The target is a polyhydroxyalkanoic acid system protein, or one domain of it: MAKISVERTHDLGKEAARAKADQLAQKLSDSYGLKPQWVGDTLEFKGSGVEGAVEVGEDLIRVDVKLGLLMSAMSGMIKTEIEKALDKALA

The starting binder is an antibody Fv: VH: EVQLLESGGGLVQPGGSLRLSCAASGFTLSSFLMGWVRQAPGKGLEWVSSIETDGGTTYYADSVKGRFTISRDNSKNTLYLQMNSLRAEDTAVYYCAKGSGRSTLSPFDYWGQGTLVTVSS VL: DIQMTQSPSSLSASVGDRVTITCRASQYIDRFLNWYQQKPGKAPKLLIYSATRLQSGVPSRFSGSGSGTDFTLTISSLQPEDFATYYCQQNYDDPYTFGQGTKVEIK

In silico complex, binder last:
């Protein structure tokens, strides 16, 4: 079972960064059936062999993901996709 | 205010059983990763067991697998540790701990005061 | 199992000193590393999570750094209430092991 952590700095401030995370949550829910839920400043999601958390700070976003056995073989690809998604969201 | 209160510790002979309880208040226990961490007298911290939210994936240290069972009762907002076939090396203070989130991605952000289990002839 | 090795096992320091404690994992753990403080007779208290993130309510003199296998907890100016034992813990893979602890004592 693999775990991935990706983080990026940003200058959006917490409220704008949180809004970006909300947009991602809606997309994850709509496209993949994941169940996003806020716990404080952390957006948690679960489903389809993936569990994850997006922690939103004033100048940092951190994405942590736990992959089930089948998804773990693809962890490098998944990490790259998370990095691309964060870079696009924060541009 | 998050609070965790362990109970059920005591003196027990080798081979005996105890059930530890951890009463939670200030949060819904079933929404968070929960765990037990023990500390033998004068020794360091040793992770014992964790339970994730709904669907209840459980994890155990090798030293307790097959002897200890972690569980929760959502109606009582209470975490349990059933300890069977107790050994002298199980002697420790047992802490109940709350994860900051739902899974093992989370650290333990709140801890109870601990309950002492002594396994001795 | 992933072994967590702390260094030093103990140290003596004066109020105002900068204190550095290291933690090394026997395998790659990314940033899944937490730091706890424990005073005698008390429960542990979370200080740092995800290697570098300060827990709410923890003084800013505490900081964490590192990723992969090598991690550091720093106390920038030691206060009387910081004399305690410090533990690192990995939550990368079960068993979710702790380091052996570092005892920080008054010089």

The site is a β-sheet face, where target K3, E44, K46, E51, R62, D64 and K66 form a highly charged surface interrupted by small residues such as S5 and G52. Numbering is sequential along each chain and follows no antibody scheme. Every structure and every effect on binding described here is computed, not measured.

## Light-chain F32L

Light-chain F32L ranks far lower than the starting design, our first incumbent. This CDR-L1 phenylalanine lies against target K3, I4, S5 and D64, and with leucine the antibody cannot be placed reliably. A broad, flat ring probably covers this patch better than a branched side chain does.

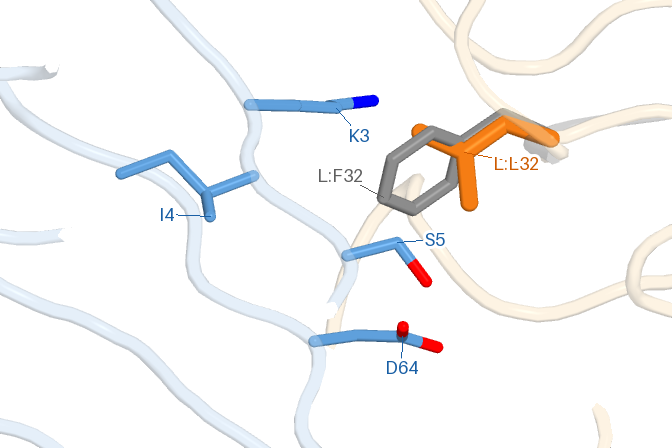
Light-chain F32L is overlaid on the earlier pose, with the old side chain gray, the new one orange and target K3, I4, S5 and D64 blue. Dashes in these pictures mark polar contacts in a single prediction; some don't hold up in repeat predictions, and the text doesn't count them.

## Light-chain D30Y

Light-chain D30Y is predicted to weaken binding greatly. The CDR-L1 aspartate rests against target S5 and hydrogen-bonds to its backbone, whereas the mutant has no dependable binding mode. Tyrosine may be too large to make the same close approach.

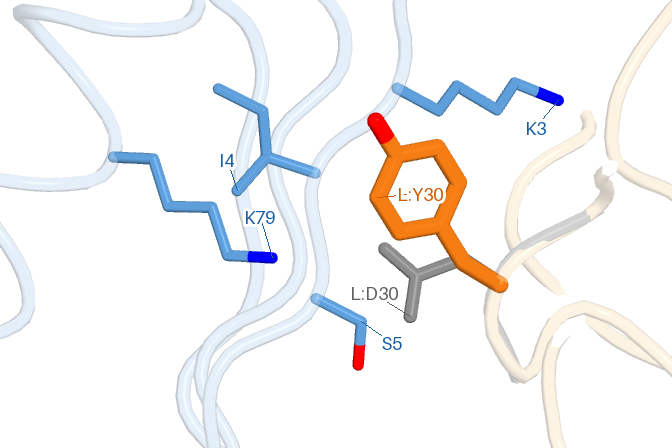
Light-chain D30Y is overlaid on the earlier pose beside target K3, I4, S5 and K79.

## Heavy-chain E52R and light-chain Y28E

Together, heavy-chain E52R and light-chain Y28E have a strongly negative predicted effect. Heavy-chain E52, in CDR-H2, forms a salt bridge with target K66 despite lying near target E51, while light-chain Y28, in CDR-L1, only grazes target K79. The mutant's placement is uncertain. Losing the bridge is a plausible cause, but neither mutation is tested alone.

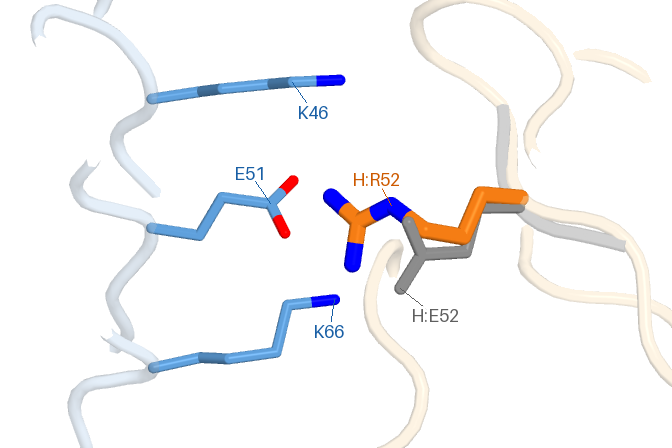
Heavy-chain E52R is overlaid on the earlier pose near target K46, E51 and K66.

## Light-chain S50G

Light-chain S50G outperforms the incumbent in silico and replaces it. This CDR-L2 residue stops packing against target R62 but keeps its backbone hydrogen bond to it. A close approach between the positive charges of light-chain R53 and target R62 also disappears, suggesting that the target arginine has more room to settle.

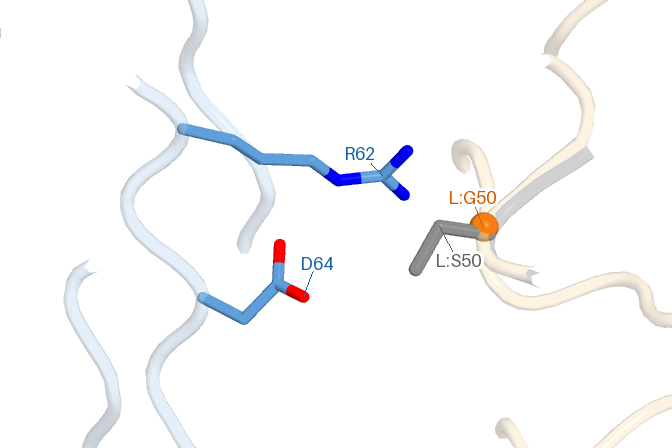
Light-chain S50G is shown with target R62 and D64.

## Heavy-chain F32Y

Heavy-chain F32Y ranks about level with the incumbent and is not kept. The CDR-H1 phenylalanine leans on target V39, while tyrosine makes no lasting contact, so this interaction appears to contribute little.

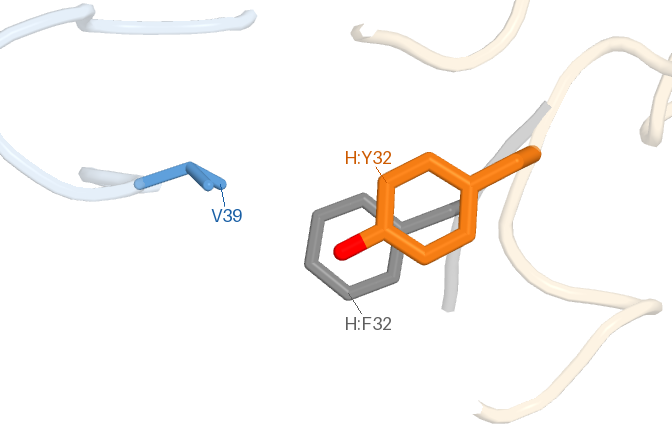
Heavy-chain F32Y is shown with target V39.

## Heavy-chain S103Y and L105F

With heavy-chain S103Y and L105F, both in CDR-H3, the modelled interface deteriorates. Position 103 trades a hydrogen bond to target E51 for packing against target K46 and E51. Phenylalanine keeps the leucine's contacts with target K3, G52, D64 and K66, adding E51, A53 and V65. However, heavy-chain T104 loses its backbone hydrogen bond to target K3, and light-chain R53 again nears the like charge of target R62. The added bulk may cost more in polar interactions than it gains in packing.

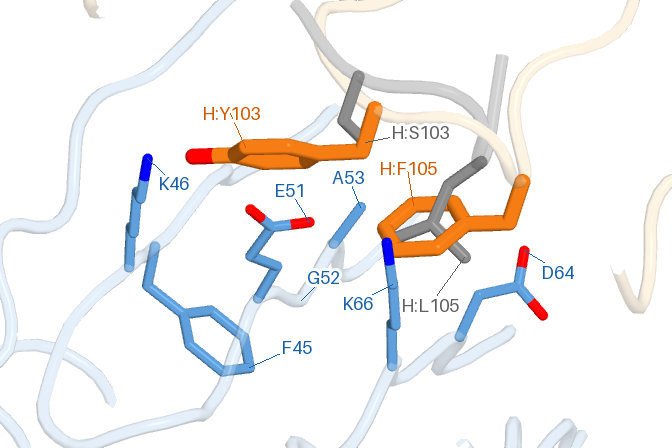
Heavy-chain S103Y and L105F are shown with target K46, E51, G52, A53, D64 and K66.

## Light-chain F32K

Light-chain F32K underperforms by a wide margin in silico. The ring that covers target K3, I4, S5 and D64 is gone, and no convincing complex emerges. Lysine could in principle pair with target D64, but this result and F32L both point to a need for aromatic shape.

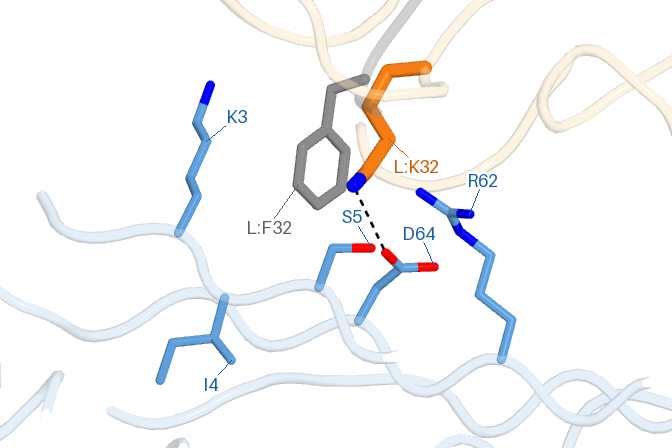
Light-chain F32K is shown with target K3, I4, S5, R62 and D64.

## Heavy-chain Y59N

The predicted effect of heavy-chain Y59N is roughly neutral, and the incumbent stays. The CDR-H2 tyrosine hydrogen-bonds to target K66, whereas the shorter asparagine makes no persistent contact. That bond seems dispensable.

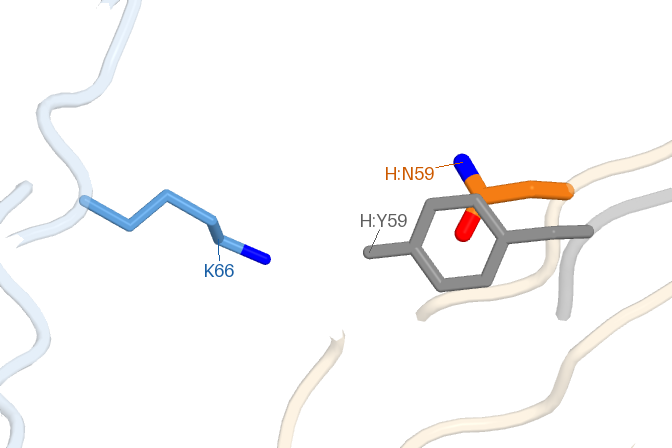
Heavy-chain Y59N is shown with target K66.

## Heavy-chain L105Q

Heavy-chain L105Q ranks far lower. Leucine sits over target G52, among target K3, D64 and K66, and glutamine leaves the binding mode unresolved. Although these surroundings are charged, the exposed glycine and the hydrocarbon stems of the lysines probably offer a nonpolar seat that suits an amide poorly.

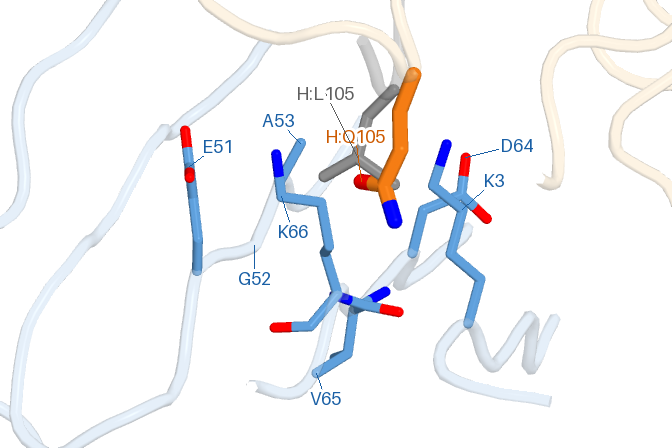
Heavy-chain L105Q is overlaid on the earlier pose among target K3, G52, D64 and K66.

## Heavy-chain G99L

Heavy-chain G99L is predicted to strengthen binding and joins light-chain S50G in the incumbent. Neither residue at this CDR-H3 position consistently touches the target. Elsewhere, heavy-chain E52 switches its salt bridge from target K66 to K46, and heavy-chain Y59 loses its bond to target K66. Heavy-chain R102 gains a backbone hydrogen bond to target K46, and light-chain R31 comes to rest against target S5. Leucine may act indirectly, by stiffening or reshaping the loop.

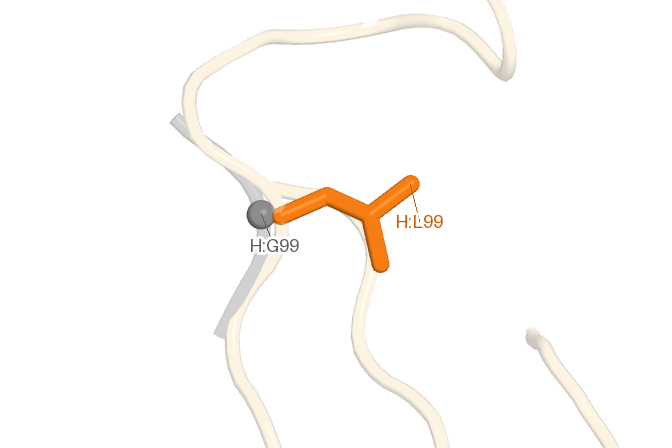
Heavy-chain G99L is shown with no target residue close enough to draw.

## Heavy-chain S100D and light-chain Y92K

Combining heavy-chain S100D with light-chain Y92K makes the modelled interface deteriorate sharply. In CDR-H3, position 100 exchanges a glancing contact with target V39 for one with target E44. In CDR-L3, lysine retains the tyrosine's packing and backbone hydrogen bond with target K3, while heavy-chain Y59 regains its bond to target K66. These contacts do not explain so large a drop, although each mutation puts a charge near a like one.

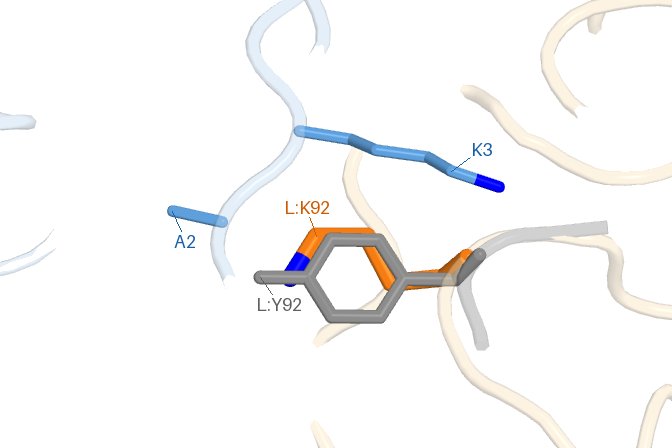
Light-chain Y92K is shown with target A2 and K3.

## Light-chain G50F

For light-chain G50F, the predicted effect is strongly negative. Glycine's backbone hydrogen-bonds to target R62, but with phenylalanine no trustworthy arrangement is found. There is probably no room for a ring here.

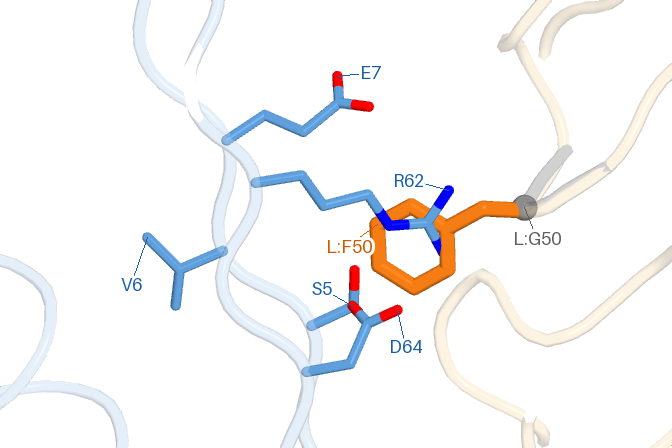
Light-chain G50F is overlaid on the earlier pose near target S5, E7, R62 and D64.

## Light-chain G50A

Light-chain G50A ranks lower than the incumbent. Alanine touches target R62 but loses the backbone hydrogen bond to it. Taken with serine and phenylalanine, this suggests that even a small side chain crowds the arginine.

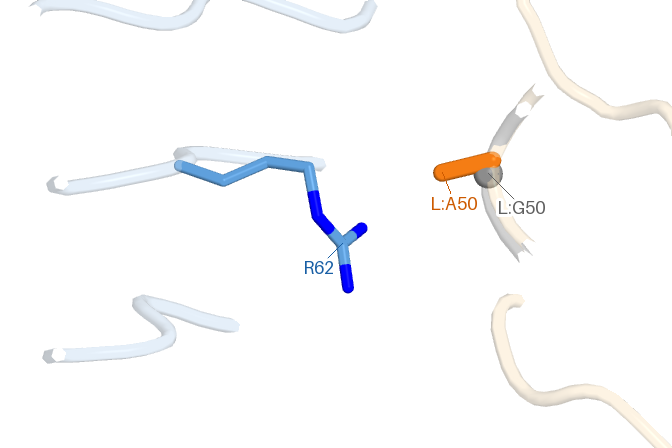
Light-chain G50A is shown with target R62.

## Heavy-chain R102G and S103T

With heavy-chain R102G and S103T, the modelled interface improves, and both are carried forward. Removing the CDR-H3 arginine sacrifices a salt bridge with target E44, a hydrogen bond to target Q37 and packing against both, yet the backbone bonds to target E44 and K46 survive. Where serine only brushes target K46 and E51, threonine nestles against target E44 and E51.

Target E51 also gains backbone and side-chain hydrogen bonds from heavy-chain T104 and contact with heavy-chain L105, although light-chain Y92 loses its backbone bond to target K3. The loop seems to fit the sheet more closely, but neither mutation can be credited alone.

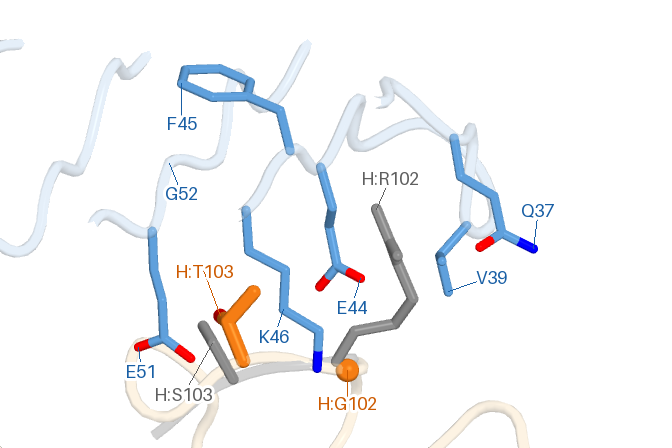
Heavy-chain R102G and S103T are shown with target Q37, E44, K46 and E51.

## Heavy-chain T103Y

Heavy-chain T103Y is predicted to weaken binding. Tyrosine keeps contact with target E44 but exchanges target E51 for A53. Heavy-chain T104 loses its hydrogen bonds to target K3, and heavy-chain L105 parts from target E51. Target K3 gains a backbone bond from light-chain Y92 and a salt bridge with light-chain D93, apparently too little to offset the disturbance to CDR-H3.

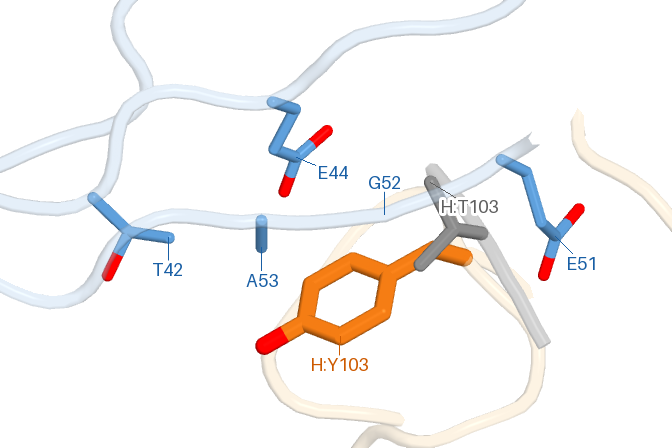
Heavy-chain T103Y is shown with target E44, E51, G52 and A53.

## The final design

The best design carries light-chain S50G and heavy-chain G99L, R102G and S103T. It ranks far higher than the start, and its interface is predicted with confidence: VH: EVQLLESGGGLVQPGGSLRLSCAASGFTLSSFLMGWVRQAPGKGLEWVSSIETDGGTTYYADSVKGRFTISRDNSKNTLYLQMNSLRAEDTAVYYCAKLSGGTTLSPFDYWGQGTLVTVSS VL: DIQMTQSPSSLSASVGDRVTITCRASQYIDRFLNWYQQKPGKAPKLLIYGATRLQSGVPSRFSGSGSGTDFTLTISSLQPEDFATYYCQQNYDDPYTFGQGTKVEIK

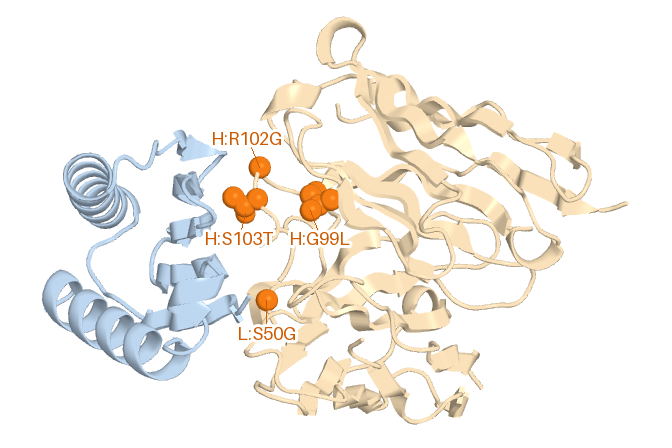
The final complex shows the target in pale blue, the binder in pale orange and the side chains that differ from the start as orange spheres.

Despite the site's many charges, the predictions favor two nonpolar anchors: an aromatic ring at light-chain 32, over target K3 to S5, and leucine at heavy-chain 105, over target G52. Beside them, they favor aspartate at light-chain 30, bonding to the backbone of target S5, and glycine at light-chain 50, against target R62.

In heavy-chain CDR-H3, they favor leucine at 99, away from the target, and the compact pairing of G102 with T103. The loop then hydrogen-bonds to target E44 and K46 through its backbone, and to target K3 and E51 through T104. The contacts of heavy-chain F32 and Y59 appear to matter less.

The predictions discourage bulk at light-chain 30 and 50 and heavy-chain 103, loss of the ring at light-chain 32, and a polar residue at heavy-chain 105. New charges near like charges on the target also warrant caution, though that evidence comes mainly from double mutants.